The site on this target, a ketosteroid isomerase-like protein from Rhizomicrobium, posed a mixed chemical problem. Its strands exposed aromatic and aliphatic side chains, while the neighbouring loops offered charges and backbone polar groups, and a nanobody had to accommodate both at once.

Target sequence: MRPAQIFAALATLAAATMGAYAAPKDELIATDKAFSEMSAEKGMHAAFLAYMTDDARLFQGPTPPLSGKAAIAAAFAEEEKSPHYKAQKLTWTPLEAEASSDGTLGWTRGTWVYTVPGEKDAPIKVTGYYVTEWRRQTDGSYKFCLDIGGADKH

Starting nanobody: QVQLVESGGGSVQAGGSLRLSCAASGNTSGTLYMGWFRQAPGKEREGVAALMKKFGVPYYADSVKGRFTVSLDNAKNTVYLQMNSLKPEDTALYYCAATYDYVDDLDSFKRKVDYWGQGTQVTVSA

Modelled complex:
């Protein structure tokens, strides 16, 4: 066996093992990034509906959460009556994740940016923070079951 | 067609509390902001509090910060103004307002209001 073949095999194995065994927290960060990218590309309501569990909870202020995909979809449909909905952008940056030892449950946290058209083409920008709780599905993907956040005061 | 229905106004002694309600119906159910303005006799209507409905982001006039709280019941599309530690200078006709537009502050909200309520009187005696 030539030394070059041994090094190529080791490099291939190292790349394969790193890709195949990504830590659950790295999978959560990647999932949350994809969620944000879908929000930017397809709209925030489409992204939320695609990434949530059927029993998801969305918290908005001190009121009880919106509970379940059907109720959340109905609330989204109501917001879409706004003539400005399609100009609204919500994106976020995952900063940290942790998962249970078996990877079945985990959370991500980060910061969000909500942008809409403002006066004289200057966009209005609202920023804030979030925590999203994720549940691993039977197909191995993650969907969020709980989402909560708040806006920065500025 | 579009209606904002206010309730909860009345008279109270200084230091007391009142809770105003504003129920939205019709086309206002899709508005992005709801909030409260007030007008004392001889003064211009001024912003008191507003709520960005989607994220529950509140905005307050400096004169009411820490005393008033704006909140929303999403299921009823109803905005509330909890008014604590009331002062005689809070005496005014209070108006509910709603807009489909995004706003930076209470002054921009005032310029962009799509719907006004009829107003409810709050009187605070010394």
């Amino acid at each position: 066996m030539r030394p070059a073949q041994i090094f190529a095999a080791l490099a291939t194995l190292a790349a394969a093992t790193m890709g195949a065994y990504a830590a659950p927290k790295d999978e959560l960060i990647a999932t949350d990034k994809a969620f944000s990218e879908m929000s930017a590309e397809k709209g925030m309501h489409a992204a939320f509906l695609a990434y949530m569990t059927d029993d998801a909870r969305l918290f908005q202020g001190p009121t009880p959460p919106l509970s379940g995909k059907a109720a959340i979809a109905a609330a989204f449909a109501e917001e879409e009556k706004s003539p400005h909905y399609k100009a609204q952008k919500l994106t976020w940056t995952p900063l940290e994740a942790e998962a249970s030892s078996d990877g079945t449950l985990g959370w991500t946290r980060g910061t969000w940016v909500y942008t809409v058209p403002g006066e004289k083409d200057a966009p209005i920008k609202v920023t804030g923070y979030y925590v999203t709780e994720w549940r691993r599905q039977t197909d191995g993907s993650y969907k969020f079951c709980l989402d909560i956040g708040g806006a920065d005061k500025h | 067609q579009v209606q904002l229905v206010e309730s909860g106004g009345g008279s109270v002694q200084a230091g007391g509390s009142l809770r105003l309600s504003c129920a939205a119906s019709g086309n206002t159910s899709g508005t992005l902001y709801m909030g409260w303005f007030r007008q004392a006799p001889g003064k211009e209507r001024e912003g008191v509090a507003a709520l960005m409905k989607k994220f529950g982001v509140p905005y307050y006039a400096d004169s009411v910060k820490g005393r008033f709280t704006v909140s929303l019941d999403n299921a009823k599309n109803t905005v509330y103004l909890q008014m604590n530690s009331l002062k005689p200078e809070d005496t005014a006709l209070y108006y509910c307002a709603a807009t489909y537009d995004y706003v930076d502050d209470l002054d921009s909200f005032k310029r962009k209001v799509d719907y006004w309520g009829q107003g409810t009187q709050v009187t605070v005696s010394a």

Every structure and every effect on binding described here came from a prediction model, and none was measured. Each step mutated the reference, meaning the best design so far. Mutations were always in the nanobody, whose numbering is sequential rather than by an antibody scheme.

## Step 1: F55→Y

F55, in CDR2, lay against the target's L90, W112 and Y114. With tyrosine there, the design ranked lower, and the model could not place it with confidence. The added hydroxyl may have been costly to bury in so hydrophobic a patch.

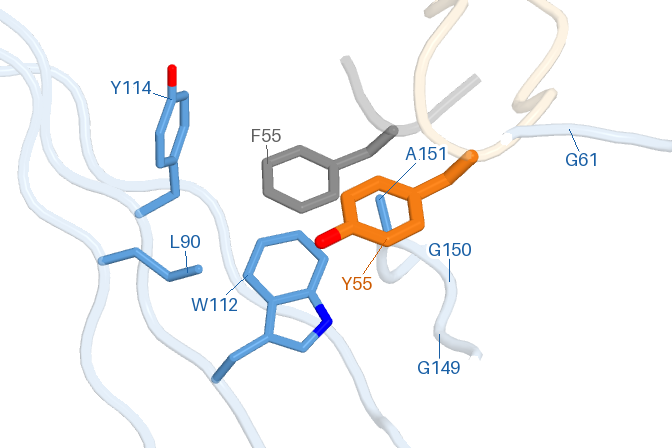
F55→Y near target L90, W112 and Y114, with the old side chain gray, the new one orange and target residues blue. Throughout, dashed lines are the polar contacts of just the one model drawn; a bond that most other predictions lack is treated as absent in the text.

## Step 2: D101→E

In CDR3, D101 hydrogen-bonded to the target's H84 and rested against it. Lengthening it to glutamate was predicted to be harmless. E101 only grazed H84, and the binder's D104 left target I124, suggesting that these contacts contributed little.

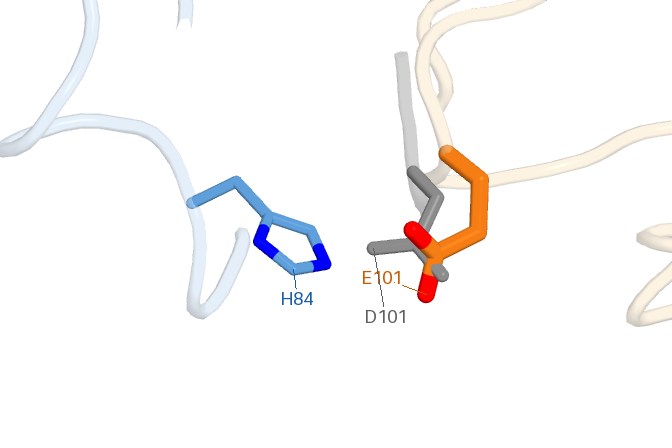
D101→E beside target H84.

## Step 3: K53→Y

K53 of CDR2 only brushed the target's Q60. Predicted affinity decreased with tyrosine, and no reliable pose emerged. So faint an original contact did not explain the loss.

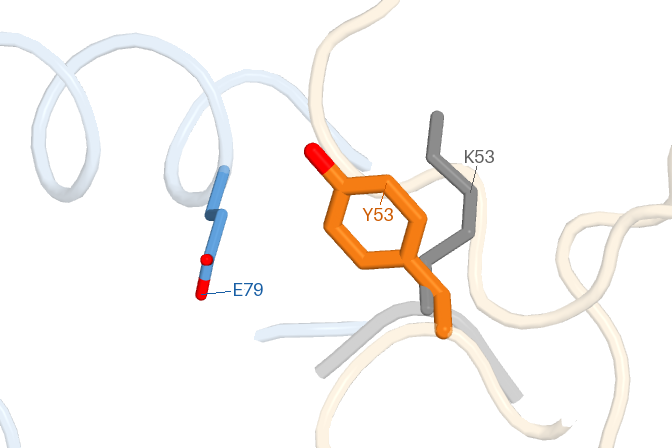
K53→Y near target E79.

## Step 4: F55→I

Isoleucine replaced the ring that met target L90, W112 and Y114. By the model, this nanobody was less likely to bind, and its placement was uncertain. Hydrophobicity alone seemed insufficient, perhaps because a branched chain could not cover the target's aromatics as a flat ring did.

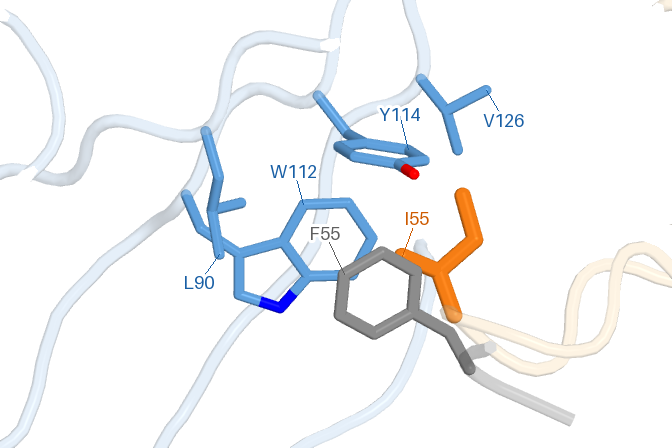
F55→I among target L90, W112, Y114 and V126.

## Step 5: Y102→S

Y102, in CDR3, hydrogen-bonded to the target's Q88 and packed against Q88, Y114 and V116. Cutting it back to serine left the ranking about the same, so tyrosine stayed. S102 touched target V116 and I124 and bonded to the P117 backbone, while binder M52 reached target V126. These contacts may have offset the missing ring.

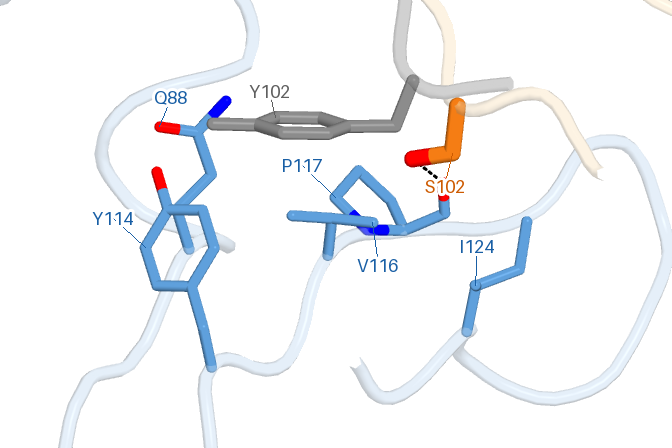
Y102→S with target Q88, Y114, V116, P117 and I124.

## Step 6: F55→L/D104→W

F55 sat on target L90, W112 and Y114, and D104 of CDR3 on target I124. Together the mutations were predicted to be very harmful, leaving no dependable pose. Losing the ring at 55, adding bulk at 104, or both could have been responsible.

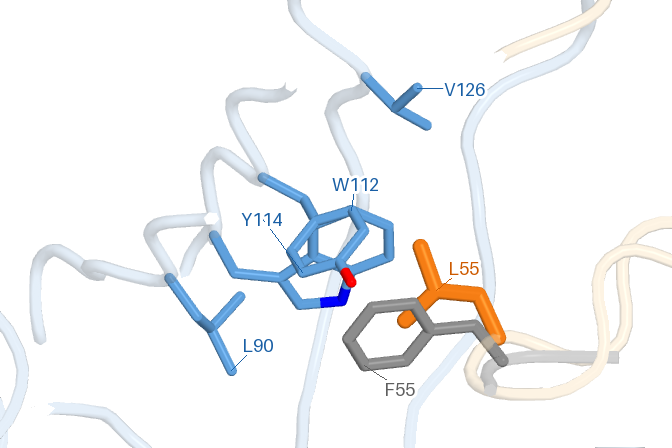
F55→L near target L90, W112, Y114 and V126.

## Step 7: D104→N

Here D104, resting on target I124, became its neutral amide. The design ranked higher and became the reference.

N104 kept I124 and hydrogen-bonded to the backbone of target E119, plausibly because an amide can donate a hydrogen bond where a carboxylate cannot. Target H84 also changed partners, releasing binder D101 and engaging L32 and the Y100 backbone, and binder M52 gained target V126.

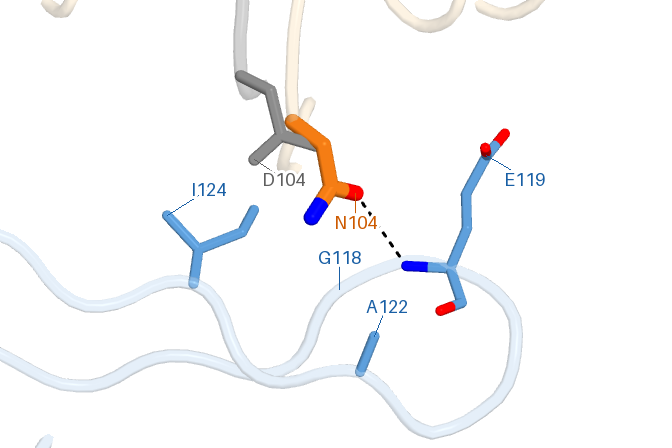
D104→N beside target G118, E119, A122 and I124.

## Step 8: Y102→Q

In the new reference, Y102 lay against target H84, V116 and I124. Glutamine decreased the predicted affinity. Q102 retained only I124, and the pose shifted, separating binder L32 and Y100 from H84 and binder K112 from target E119. Since serine had been tolerated, ring loss alone was an unlikely cause; a longer polar chain may have suited this spot poorly.

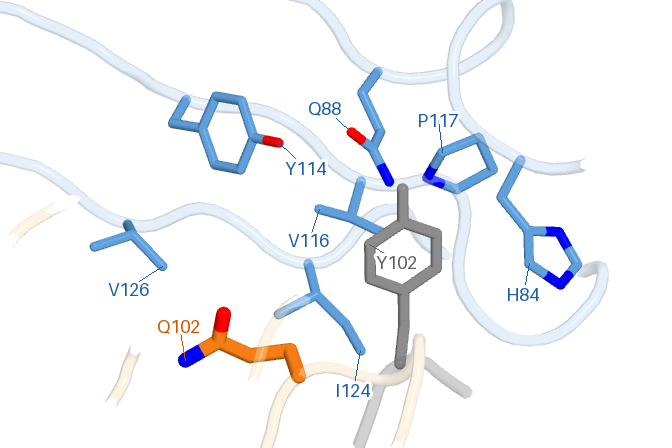
Y102→Q with target H84, V116, I124 and their neighbours.

## Step 9: V57→G

V57 of CDR2 leaned on the target's H154. Removing its side chain was predicted to be harmful, and the model found no convincing pose. Glycine probably sacrificed packing and may also have loosened the loop.

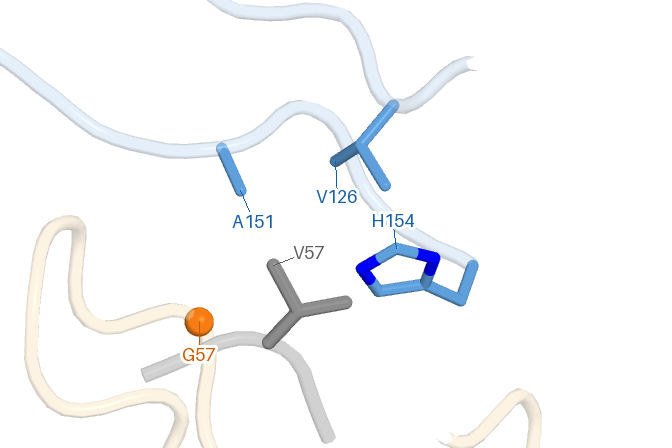
V57→G near target V126, A151 and H154.

## Step 10: N104→Y

N104 bonded to the target's E119 backbone and touched I124. The tyrosine variant ranked far lower and could not be positioned reliably. A large ring was presumably a poor substitute for a compact amide against this target loop.

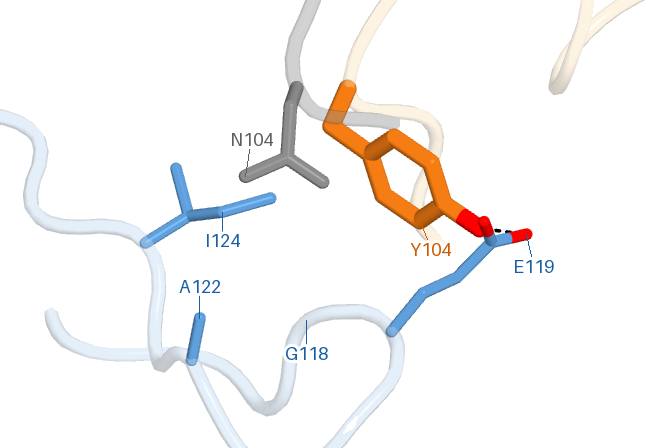
N104→Y beside target G118, E119, A122 and I124.

## Step 11: F55→W/Y102→F

At this point F55 contacted target W112 and Y114, and Y102 contacted target H84, V116 and I124. Predicted affinity increased with the pair, and both were carried forward.

W55 spanned target L90, W112, Y114 and V126, while F102 met H84, Q88, V116 and P117. Binder V57 also gained target V126, and N104 bonded to the backbone of target A122. A broader ring at 55 and a less polar one at 102 could each have helped, but neither was tested alone.

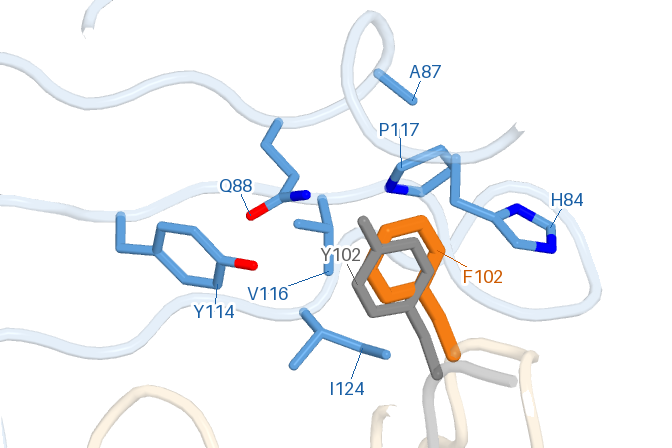
Y102→F with target H84, Q88, V116, P117 and their neighbours.

## Step 12: Y100→E

Y100, in CDR3, hydrogen-bonded to target H84 through its backbone. Glutamate made binding more likely, by the model, and entered the reference. The backbone bond persisted, and binder M52 lost target Y114, so the contacts did not account for the gain.

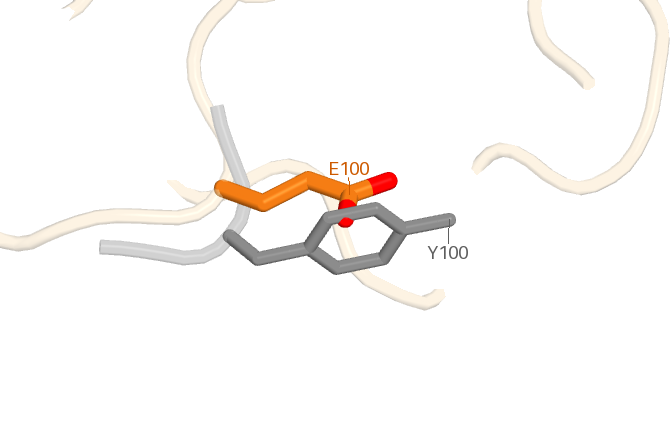
Y100→E, with no target residue close enough to be drawn.

## Step 13: T31→I/W55→F

T31 of CDR1 had no consistent partner, whereas W55 covered target W112, Y114 and V126. This combination ranked lower. I31 found no partner either, and F55 no longer reached V126. The smaller ring was a plausible cause, though an indirect effect of I31 remained possible.

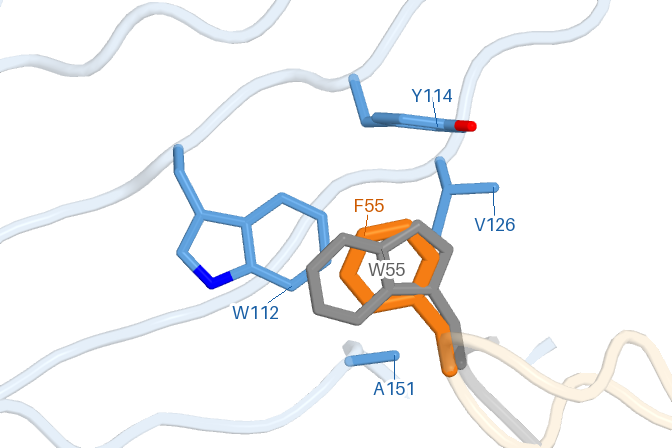
W55→F against target W112, Y114, V126 and A151.

## Step 14: L32→N/W55→F

L32 of CDR1 rested on target H84, and W55 on target W112, Y114 and V126. Changing both was predicted to be harmful. N32 lost steady contact with the target, while F55 this time kept the tryptophan's partners. Two losses sharing W55→F hinted that tryptophan mattered, but the missing leucine contact could also explain this one.

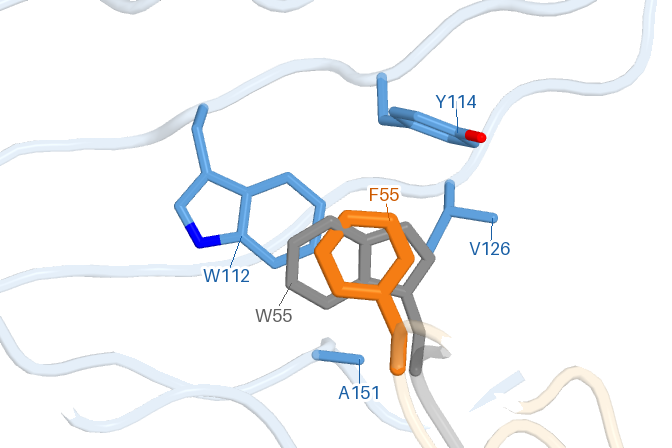
W55→F near target W112, Y114, V126 and A151.

## Step 15: V57→A/V103→I

V57 packed against target V126 and H154, and V103 of CDR3 just grazed target I124. The double mutant was less likely to bind, by the model.

A57 only skimmed its surroundings, and I103 got no better hold on I124. Despite some new contacts from CDR2, binder W55 lost target V126, F102 lost P117, and N104 lost its bond to E119. Shrinking position 57 was the likelier cause, given the glycine result, though it was not isolated.

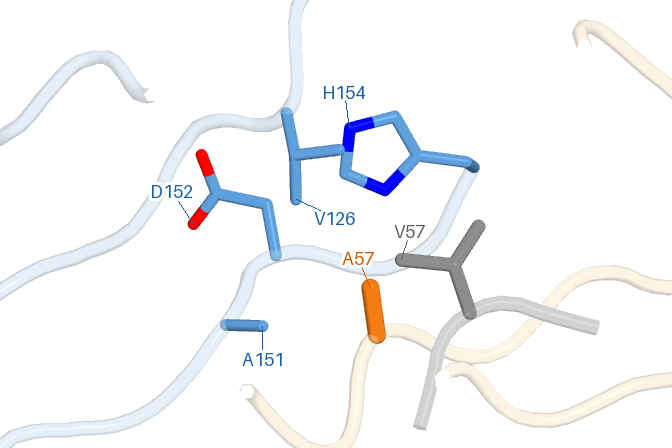
V57→A near target V126, A151, D152 and H154.

## Step 16: E100→D/N104→D

The E100 backbone bonded to target H84, while N104 bonded to the target's E119 and A122 backbones and touched I124. With aspartate at both positions, predicted affinity was essentially unchanged, and the reference stood.

D100 kept its bond. D104 lost A122 and sat near the like charge of E119, yet held that residue's backbone and packed against G118, E119 and I124. Binder M52 and D101 also picked up contacts. The earlier advantage of asparagine therefore seemed to depend on context.

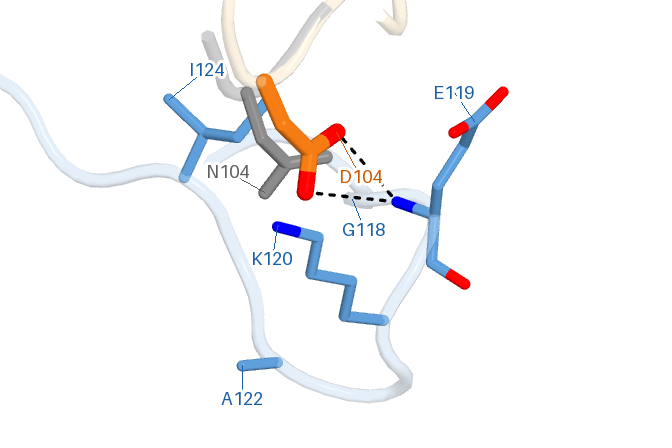
N104→D beside target G118, E119, K120, A122 and I124.

## Step 17: E100→D

This time only E100, with its backbone bond to target H84, was shortened. The mutation was predicted to be harmless but was not adopted. The bond survived, as expected of one that did not involve the side chain.

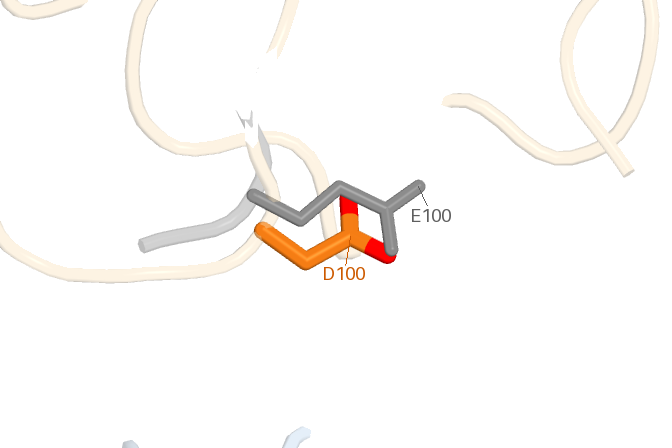
E100→D, with no target residue near enough to be shown.

## Step 18: N104→F

Phenylalanine replaced the amide that touched target I124 and bonded to the E119 and A122 backbones. It ranked lower. F104 packed against E119 and I124 but made neither hydrogen bond, and binder V57 lost target V126. Added packing from binder M52, K54 and W55 apparently did not compensate.

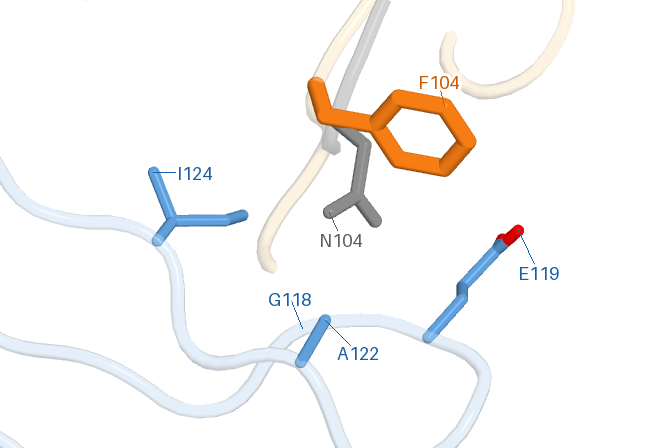
N104→F beside target G118, E119, A122 and I124.

## What the predictions favored

The best design was the reference from step 12, carrying F55→W/Y100→E/Y102→F/D104→N. It ranked far higher than the start, with a moderately confident predicted interface.

Final nanobody: QVQLVESGGGSVQAGGSLRLSCAASGNTSGTLYMGWFRQAPGKEREGVAALMKKWGVPYYADSVKGRFTVSLDNAKNTVYLQMNSLKPEDTALYYCAATEDFVNDLDSFKRKVDYWGQGTQVTVSA

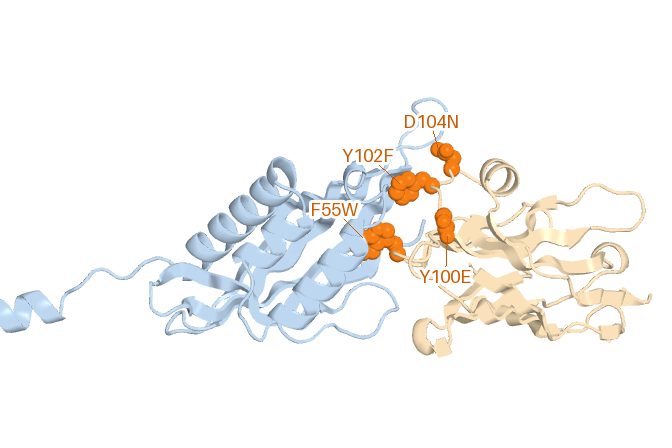
The final complex, with the target pale blue, the nanobody pale orange and the side chains that differ from the start as orange spheres.

On the target's strands, the predictions favored hydrophobic cover from CDR2: an aromatic ring at 55, probably best as tryptophan, over W112, Y114 and V126, and valine at 57 against V126 and H154. In CDR3, phenylalanine at 102 suited target H84, V116 and P117, although serine had been tolerated earlier. Position 104 called for a small polar residue, such as asparagine, able to bond to the backbone around target E119. Position 100 held target H84 through its backbone and accepted either acid. Binder L32 against H84, and a salt bridge from binder R111 to target E119, were also present but never tested alone.

The predictions argued against tyrosine or aliphatic residues at 55, tyrosine at 53, smaller residues at 57, glutamine at 102 and, above all, aromatic bulk at 104.